# Exploring a nanobody's interface with a DUF1993 protein

The target is a DUF1993 domain-containing protein from Erythrobacteraceae.

Target sequence: MSFSLYEAIVPTMIQILQAGQGWIASAKSCGIAEEELAQTRLIEDMLPFSYQARSMITHSVGAIEGARKGSFSPDLEEAPTDLETMRLALGAAENTMRALSKGEVDSFIDGEMHFTFPAREIDIPFATEDFLLSFSQPNFFFHATTAYGILRMKGVKLGKTAFMGQLRTTLS

Starting nanobody, numbered sequentially rather than by an antibody scheme: QVQLVESGGGLVQPGRSLRLSCAASGYPFDFDFMAWYRQAPGKQRELVASIIFGTITKYADSVKGRFTISRDNGKNTVYLQMNSLKPEDTAVYYCNVGFPGYWGQGTQVTVSS

Structure prediction before any mutation:
Amino acid sequence: MSFSLYEAIVPTMIQILQAGQGWIASAKSCGIAEEELAQTRLIEDMLPFSYQARSMITHSVGAIEGARKGSFSPDLEEAPTDLETMRLALGAAENTMRALSKGEVDSFIDGEMHFTFPAREIDIPFATEDFLLSFSQPNFFFHATTAYGILRMKGVKLGKTAFMGQLRTTLS
Amino acid sequence: QVQLVESGGGLVQPGRSLRLSCAASGYPFDFDFMAWYRQAPGKQRELVASIIFGTITKYADSVKGRFTISRDNGKNTVYLQMNSLKPEDTAVYYCNVGFPGYWGQGTQVTVSS
């Protein structure tokens, strides 16, 4: 069975979206002040936890929607600030990604899509697979790691295995 | 909060060069976009040059080959090198940074003999 674009991006995004729900559950269990966490930044010139966590959805589900319509733009909407809303949003994103067919995702190969921001006259063309692999995937992991790091900095008890989630082994 | 500090404008003779600088502070670099716009008296503001994701550049046709946008790695600073200046380049030049974007106060460039 040949390796495909679907296998290159979808199963691992599902894995990390699912893991992220667990990080949120752990944060809720330790009673973190949610409005304060939502505005917590790793450093002053990086965006806060709420943006970082929501960006996992932007660069997974949002990237697929961009591939379908041929364009992707920055997400300017306010991110959820309460943890349960964020956890449910990550769960919905996981479910959306699980519903993707291999056939549809592989059909994006050799397509064209555009990163756009019309108010700034930005329109940058990509091969669709190169957008997903060189823009979406790195951004997904950057924001996931940053969200996880903010939780660790705030004292949520999370180890490396909580970040990784369910590995896809050949055991048993 | 983002703060933008523009510098490098002035009065120069045609054919000469200027280098504009825009230092941004407090702006996260997650979707880094930096651009220079200009506005001549009585005209609408127009895009001159942009740099996105640190490397992808775009130029207005009127400045291609004469102007170069660049970025200082590590200082959150964008530059506009303006060579072979013409009287029609006379305008207030504005820095625009980030998404949805913050504007600087502008710096005057006057090209006159």

Every structure and binding effect described here is computed, not measured.

## 1. What happens with F53Y and K58Y?

In the binder's CDR2 loop, Phe53 rests against target Phe115 and Phe135, while Lys58 hydrogen-bonds to the backbone of target Glu121.

Prediction: The pair is computed to be unfavorable, and the starting design remains the running best. No reliable binding pose emerges. A hydroxyl may be unwelcome among the target's phenylalanines, but losing the lysine could also matter.

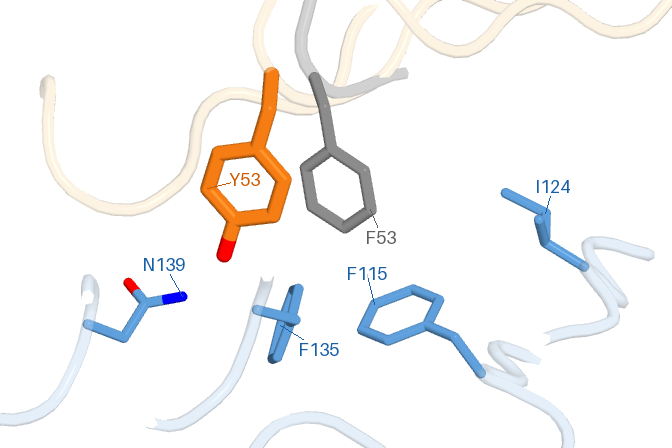
F53Y near target Phe115, Ile124, Phe135 and Asn139, with the old side chain gray, the new one orange and target residues blue. Dashes in these pictures mark polar contacts in a single prediction; the description keeps to bonds found in a majority of the models.

## 2. How do F53M and N96R fare?

Binder Phe53 sits against target Phe115 and Phe135. In CDR3, Asn96 touches and hydrogen-bonds to target Arg120.

Prediction: This candidate is predicted to be severely damaging and is dropped. Its placement on the target is uncertain. Arginine could bring a repelling positive charge near target Arg120, while methionine gives up aromatic packing.

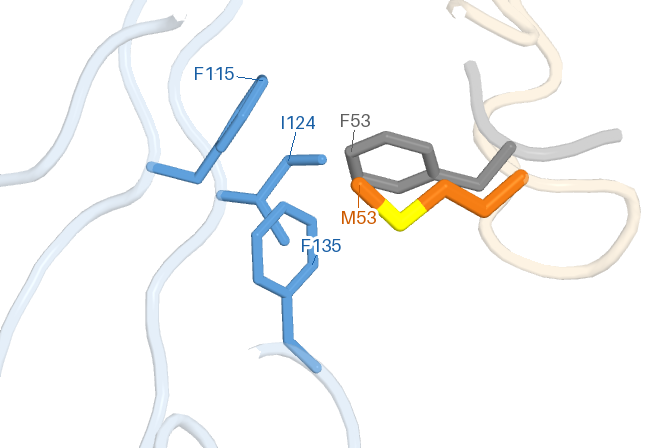
F53M beside target Phe115, Ile124 and Phe135.

## 3. What do F99I and Y102F do?

In CDR3, Phe99 contacts target Pro74, Phe115, Phe117 and Ile122, whereas Tyr102 only grazes target Arg120.

Prediction: Together they are predicted to be advantageous, and both enter the running best. Binder Ile99 lies against target Leu76 and Phe117, and Phe102 makes no lasting contact. A branched aliphatic side chain may fit this hydrophobic patch more comfortably, though neither mutation is tested alone.

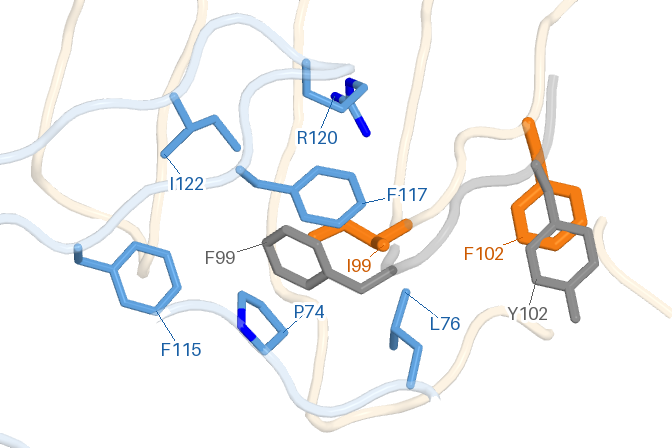
F99I and Y102F with target Pro74, Leu76, Phe115, Phe117, Arg120 and Ile122.

## 4. What comes of I52V and I56W?

Both CDR2 isoleucines lean on a target strand, Ile52 on its Ile122 and Ile124, and Ile56 on its Ile124.

Prediction: The combination is computed to be favorable and becomes the running best. Binder Val52 keeps the same partners, while Trp56 covers target Asp123 as well as Ile124. The broad indole plausibly buries more of the strand, although the smaller valine may also contribute.

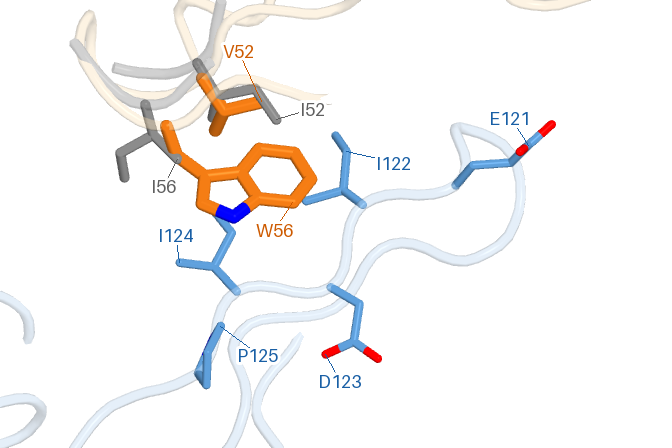
I56W and I52V along target residues Glu121 to Pro125.

## 5. What is the effect of D30E and F33H?

In CDR1, Asp30 only brushes target Leu47, Tyr51, Gln52, Phe142 and His143. Binder Phe33 meets target Phe115 and Ile122.

Prediction: This pair is predicted to be advantageous, so both mutations carry forward. Binder Glu30 settles against target Met46, Leu47 and Tyr51, hydrogen-bonding to Gln52 and the Leu47 backbone. Its extra methylene may supply the reach that aspartate lacks.

Binder His33, which could share the credit, touches target Arg120 and Ile122. Elsewhere, binder Phe31 gains target Tyr51 and Leu76, Pro100 gains target Phe117, and Ile99 leaves target Leu76.

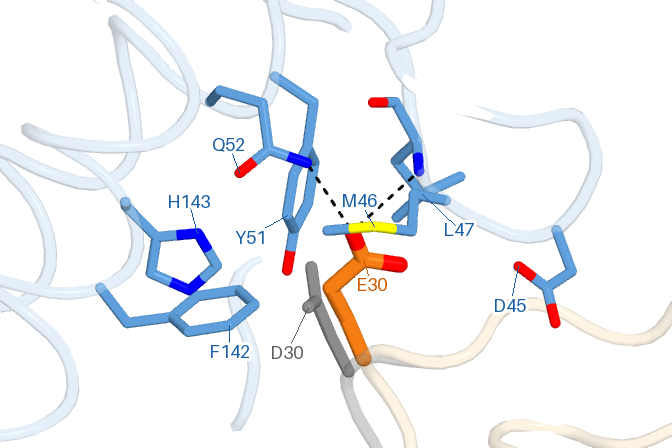
D30E among target Asp45, Met46, Leu47, Tyr51, Gln52, Phe142 and His143.

## 6. How does the interface respond to F29S and N96Y?

Binder Phe29 lies against target Asp45, Met46 and Phe142, with a backbone-to-backbone hydrogen bond to Asp45. Binder Asn96 hydrogen-bonds to target Arg120.

Prediction: The mutations are predicted to be tolerated, with no clear gain, so the running best stands. Ser29 only skims the target, and Tyr96 presses against target Arg120 without the hydrogen bond. Binder Glu30 trades target Met46 and Leu47 for hydrogen bonds to Tyr51, His59 and His143, which may offset the lost packing.

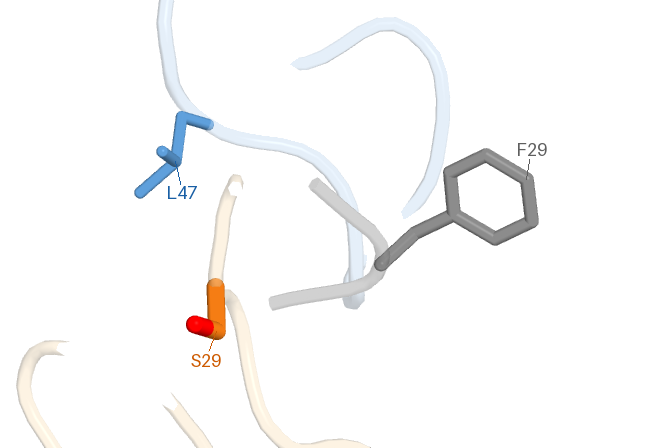
F29S near target Leu47, with the old binder laid onto the new pose.

## 7. What about N96Y with F102Y?

Binder Asn96 hydrogen-bonds to target Arg120, while binder Phe102 has no regular partner.

Prediction: The result is computed to be roughly neutral, and neither mutation is kept. Tyr96 again rests on target Arg120, and Tyr102 stays unengaged. Binder Pro100 loses its hydrogen bond to Arg120 and shifts from target Phe117 to Leu76. Aromatic packing against the arginine may compensate for the missing bonds.

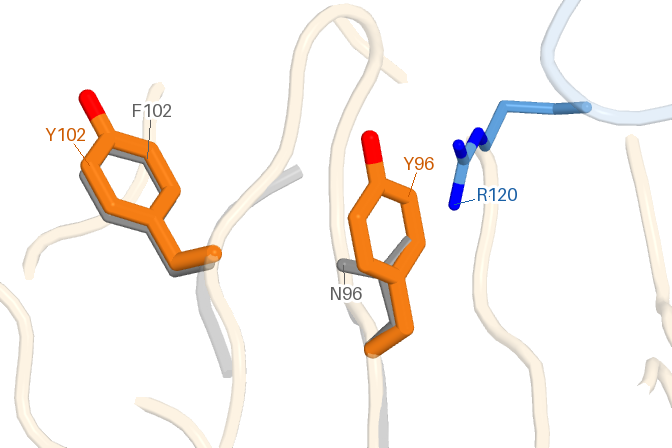
N96Y and F102Y with target Arg120.

## 8. Where do Y27F and N96S lead?

Binder Tyr27 makes only glancing contact with target Asp45, and Asn96 has its hydrogen bond to target Arg120.

Prediction: Computed to be strongly unfavorable, this candidate is set aside. Phe27 still grazes Asp45 and Ser96 keeps the bond. Binder Tyr37 and the Gly98 backbone even add hydrogen bonds to Arg120, though Pro100 loses target Phe117. These contacts do not explain so large a decline.

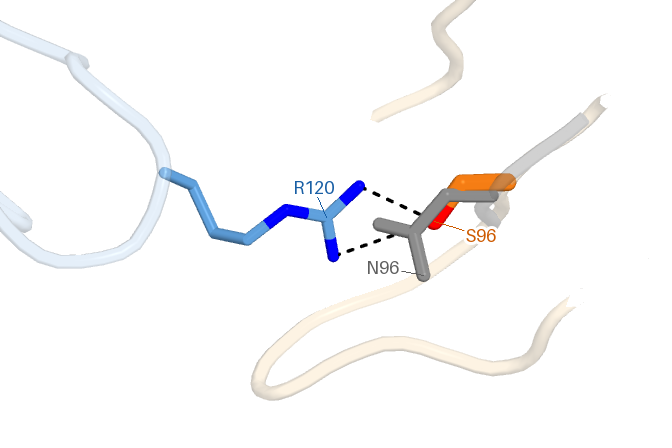
N96S next to target Arg120.

## 9. What follows from V52D and K58R?

Binder Val52 nestles against target Ile122 and Ile124, and Lys58 lies along target Glu121.

Prediction: The pair is predicted to be highly damaging, leaving the running best unchanged. No dependable pose is found. Since arginine preserves the lysine's charge, the likelier cause is aspartate, whose carboxylate would be costly to bury against isoleucines.

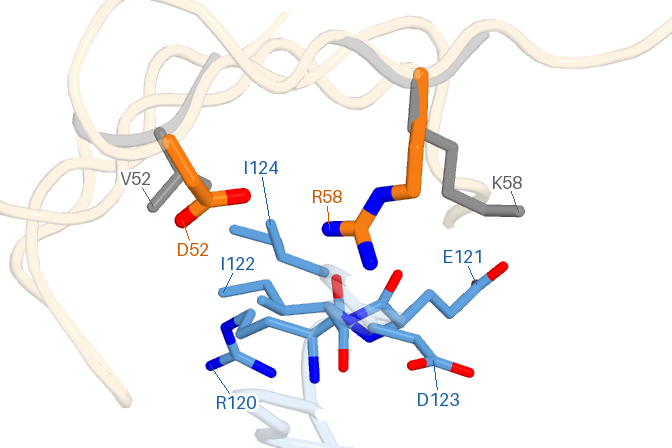
K58R and V52D by target residues Arg120 to Ile124, with the variant laid onto the earlier design's pose.

## 10. How do P28L and E30P play out?

Binder Pro28 touches target Leu47. Binder Glu30 contacts target Met46, Leu47 and Tyr51, hydrogen-bonding to Gln52 and the Leu47 backbone.

Prediction: This candidate is computed to be unfavorable and is not kept. The pose shifts, leaving Leu28 without a stable partner and Pro30 against target Pro74 and Leu76. Binder Phe31 loses target Leu47 and Tyr51. Proline cannot reproduce glutamate's side-chain hydrogen bonds, and relocating its rigid ring probably reshapes CDR1.

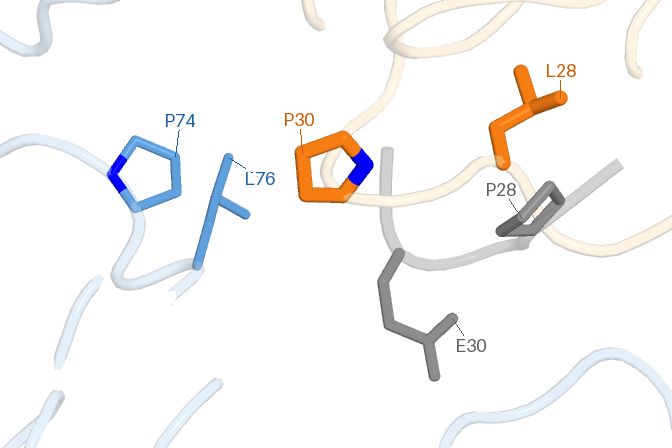
E30P and P28L with target Pro74 and Leu76, the old binder overlaid on the new pose.

## 11. What happens with F31M and W56M?

Binder Phe31 contacts target Leu47, Tyr51 and Leu76, while Trp56 spans target Ile122, Asp123 and Ile124.

Prediction: Replacing both rings is predicted to be severely damaging, and the running best holds. The candidate cannot be placed with confidence. Flexible methionines may be poor substitutes for broad, rigid surfaces, though either site could account for the loss.

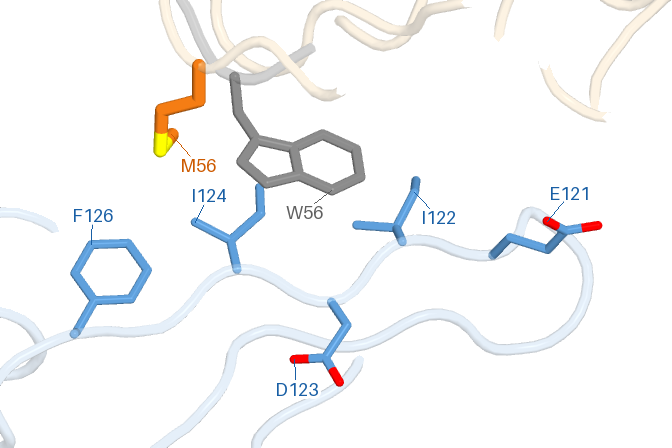
W56M beside target Glu121, Ile122, Asp123, Ile124 and Phe126.

## 12. What do P28V and V52M change?

Binder Pro28 sits on target Leu47, and Val52 on target Ile122 and Ile124.

Prediction: The mutations are computed to be unfavorable and are discarded. Val28 retains Leu47, and Met52 adds target Phe115 to the isoleucines. However, binder Glu30 loses target Met46 and its hydrogen bonds to Gln52 and the Leu47 backbone. Proline may help position CDR1, or the longer methionine may nudge the binder out of register.

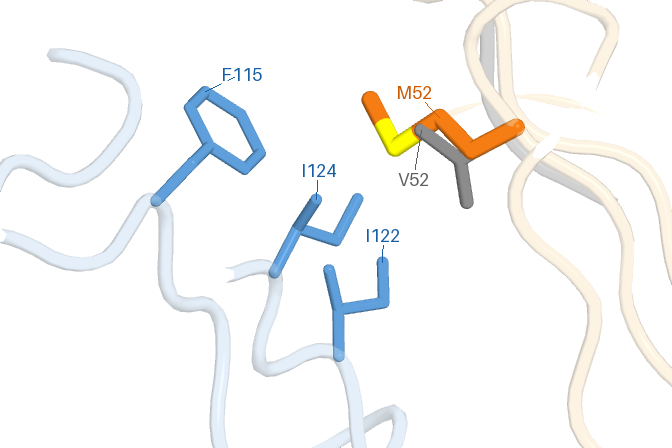
V52M with target Phe115, Ile122 and Ile124.

## 13. How do F31W and P100L fare?

Binder Phe31 meets target Leu47, Tyr51 and Leu76. Binder Pro100 touches target Phe117, and its backbone hydrogen-bonds to target Arg120.

Prediction: This combination is predicted to be very damaging and goes no further. Trp31 keeps only target Leu47. Leu100 retains the backbone bond but moves to target Leu76, and binder Asn96 loses its bond to Arg120. The indole may be too bulky here, and removing proline may loosen CDR3.

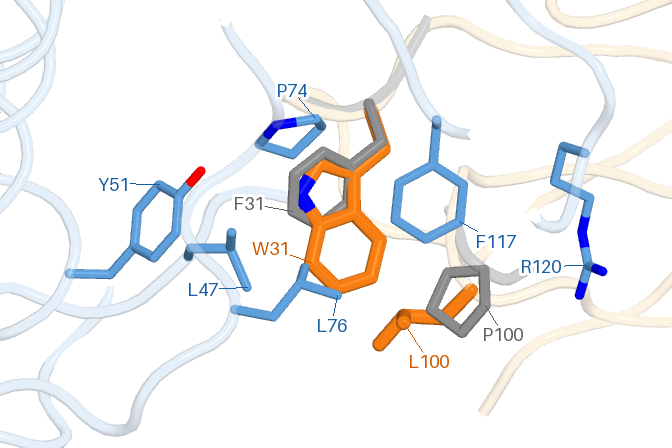
F31W and P100L with target Leu47, Tyr51, Pro74, Leu76, Phe117 and Arg120.

## 14. What comes of E30S and I99V?

Binder Glu30 engages target Met46, Leu47, Tyr51 and Gln52, while Ile99 now rests on target Pro74 and Phe117.

Prediction: Shortening both side chains is computed to be strongly unfavorable, so the running best stays. Ser30 has no persistent contact, and Val99 keeps only Phe117. Binder Pro28 loses target Leu47 and Phe29 loses target Asp45, suggesting that glutamate helps seat the neighboring loop.

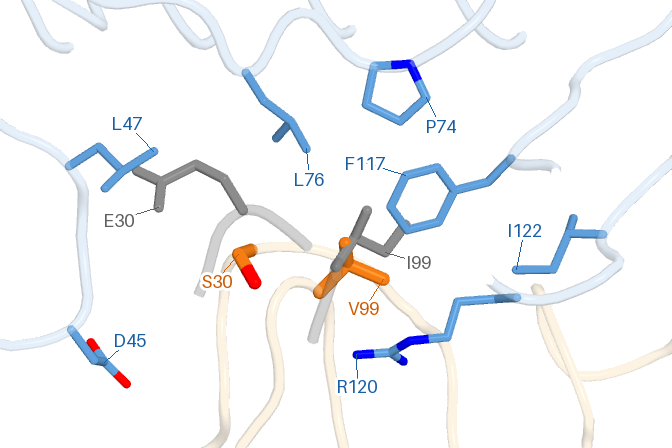
E30S and I99V with target Asp45, Leu47, Pro74, Leu76, Phe117, Arg120 and Ile122.

## 15. What is the effect of E30R and I99F?

Binder Glu30 lies against target Met46, Leu47 and Tyr51, bonding to Gln52 and the Leu47 backbone. Binder Ile99 touches target Pro74 and Phe117.

Prediction: The pair is predicted to be highly damaging and is not adopted. Arg30 keeps only packing with target Leu47, and Phe99 only with target Phe117. Binder Pro28 and Phe31 both lose target Leu47. Length alone seems insufficient at position 30, since arginine's side chain cannot accept hydrogen bonds as glutamate's does, but the restored phenylalanine may share the blame.

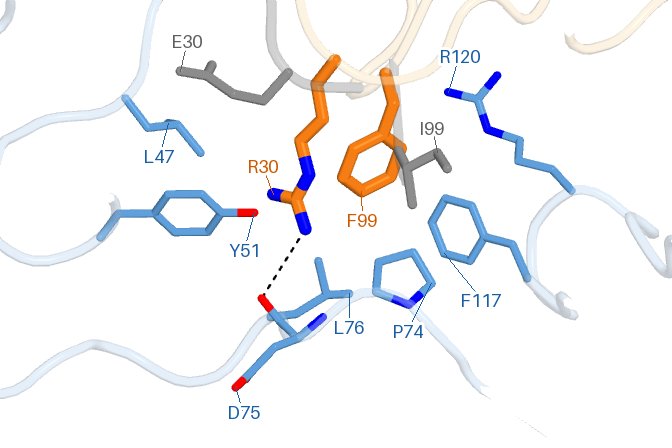
E30R and I99F with target Leu47, Tyr51, Pro74, Asp75, Leu76, Phe117 and Arg120.

## What this target wants from a binder

The overall best design carries D30E, F33H, I52V, I56W, F99I and Y102F, from candidates 3, 4 and 5. It is computed to be far more favorable than the start, with a confidently modelled interface.

Its sequence: QVQLVESGGGLVQPGRSLRLSCAASGYPFEFDHMAWYRQAPGKQRELVASIVFGTWTKYADSVKGRFTISRDNGKNTVYLQMNSLKPEDTAVYYCNVGIPGFWGQGTQVTVSS

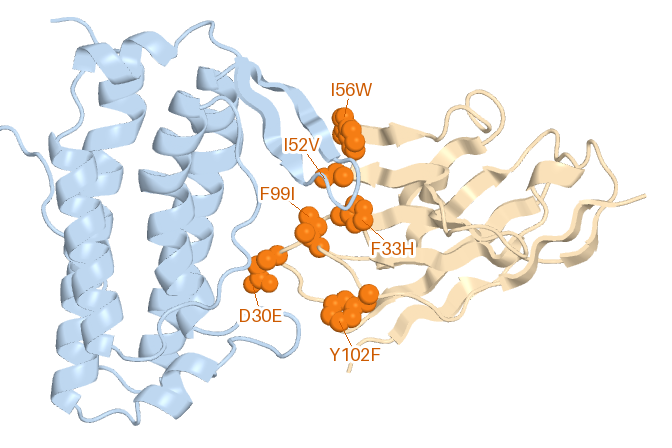
The whole final complex, with the target pale blue, the binder pale orange and side chains that differ from the start as orange spheres.

Because the mutations come in pairs, preferences at single positions are inferences. In CDR1, the predictions favor glutamate at 30 to reach target Gln52 and the Leu47 backbone, supported by rigid Pro28 and aromatic Phe31. Binder His33 fits beside target Arg120 and Ile122.

In CDR2, they favor hydrophobic cover for the target's Ile122 to Ile124 strand: compact Val52, broad Trp56, and Phe53, which also reaches target Phe115 and Phe135. In CDR3, they favor branched Ile99 and rigid Pro100 against target Phe117, with asparagine or tyrosine at 96 facing target Arg120. Binder positions 29 and 102 appear more forgiving.

The predictions argue against a charge at 52, arginine or serine at 96, swapping out the rings at 31, 53 and 56, and replacing Glu30 or the prolines at 28 and 100.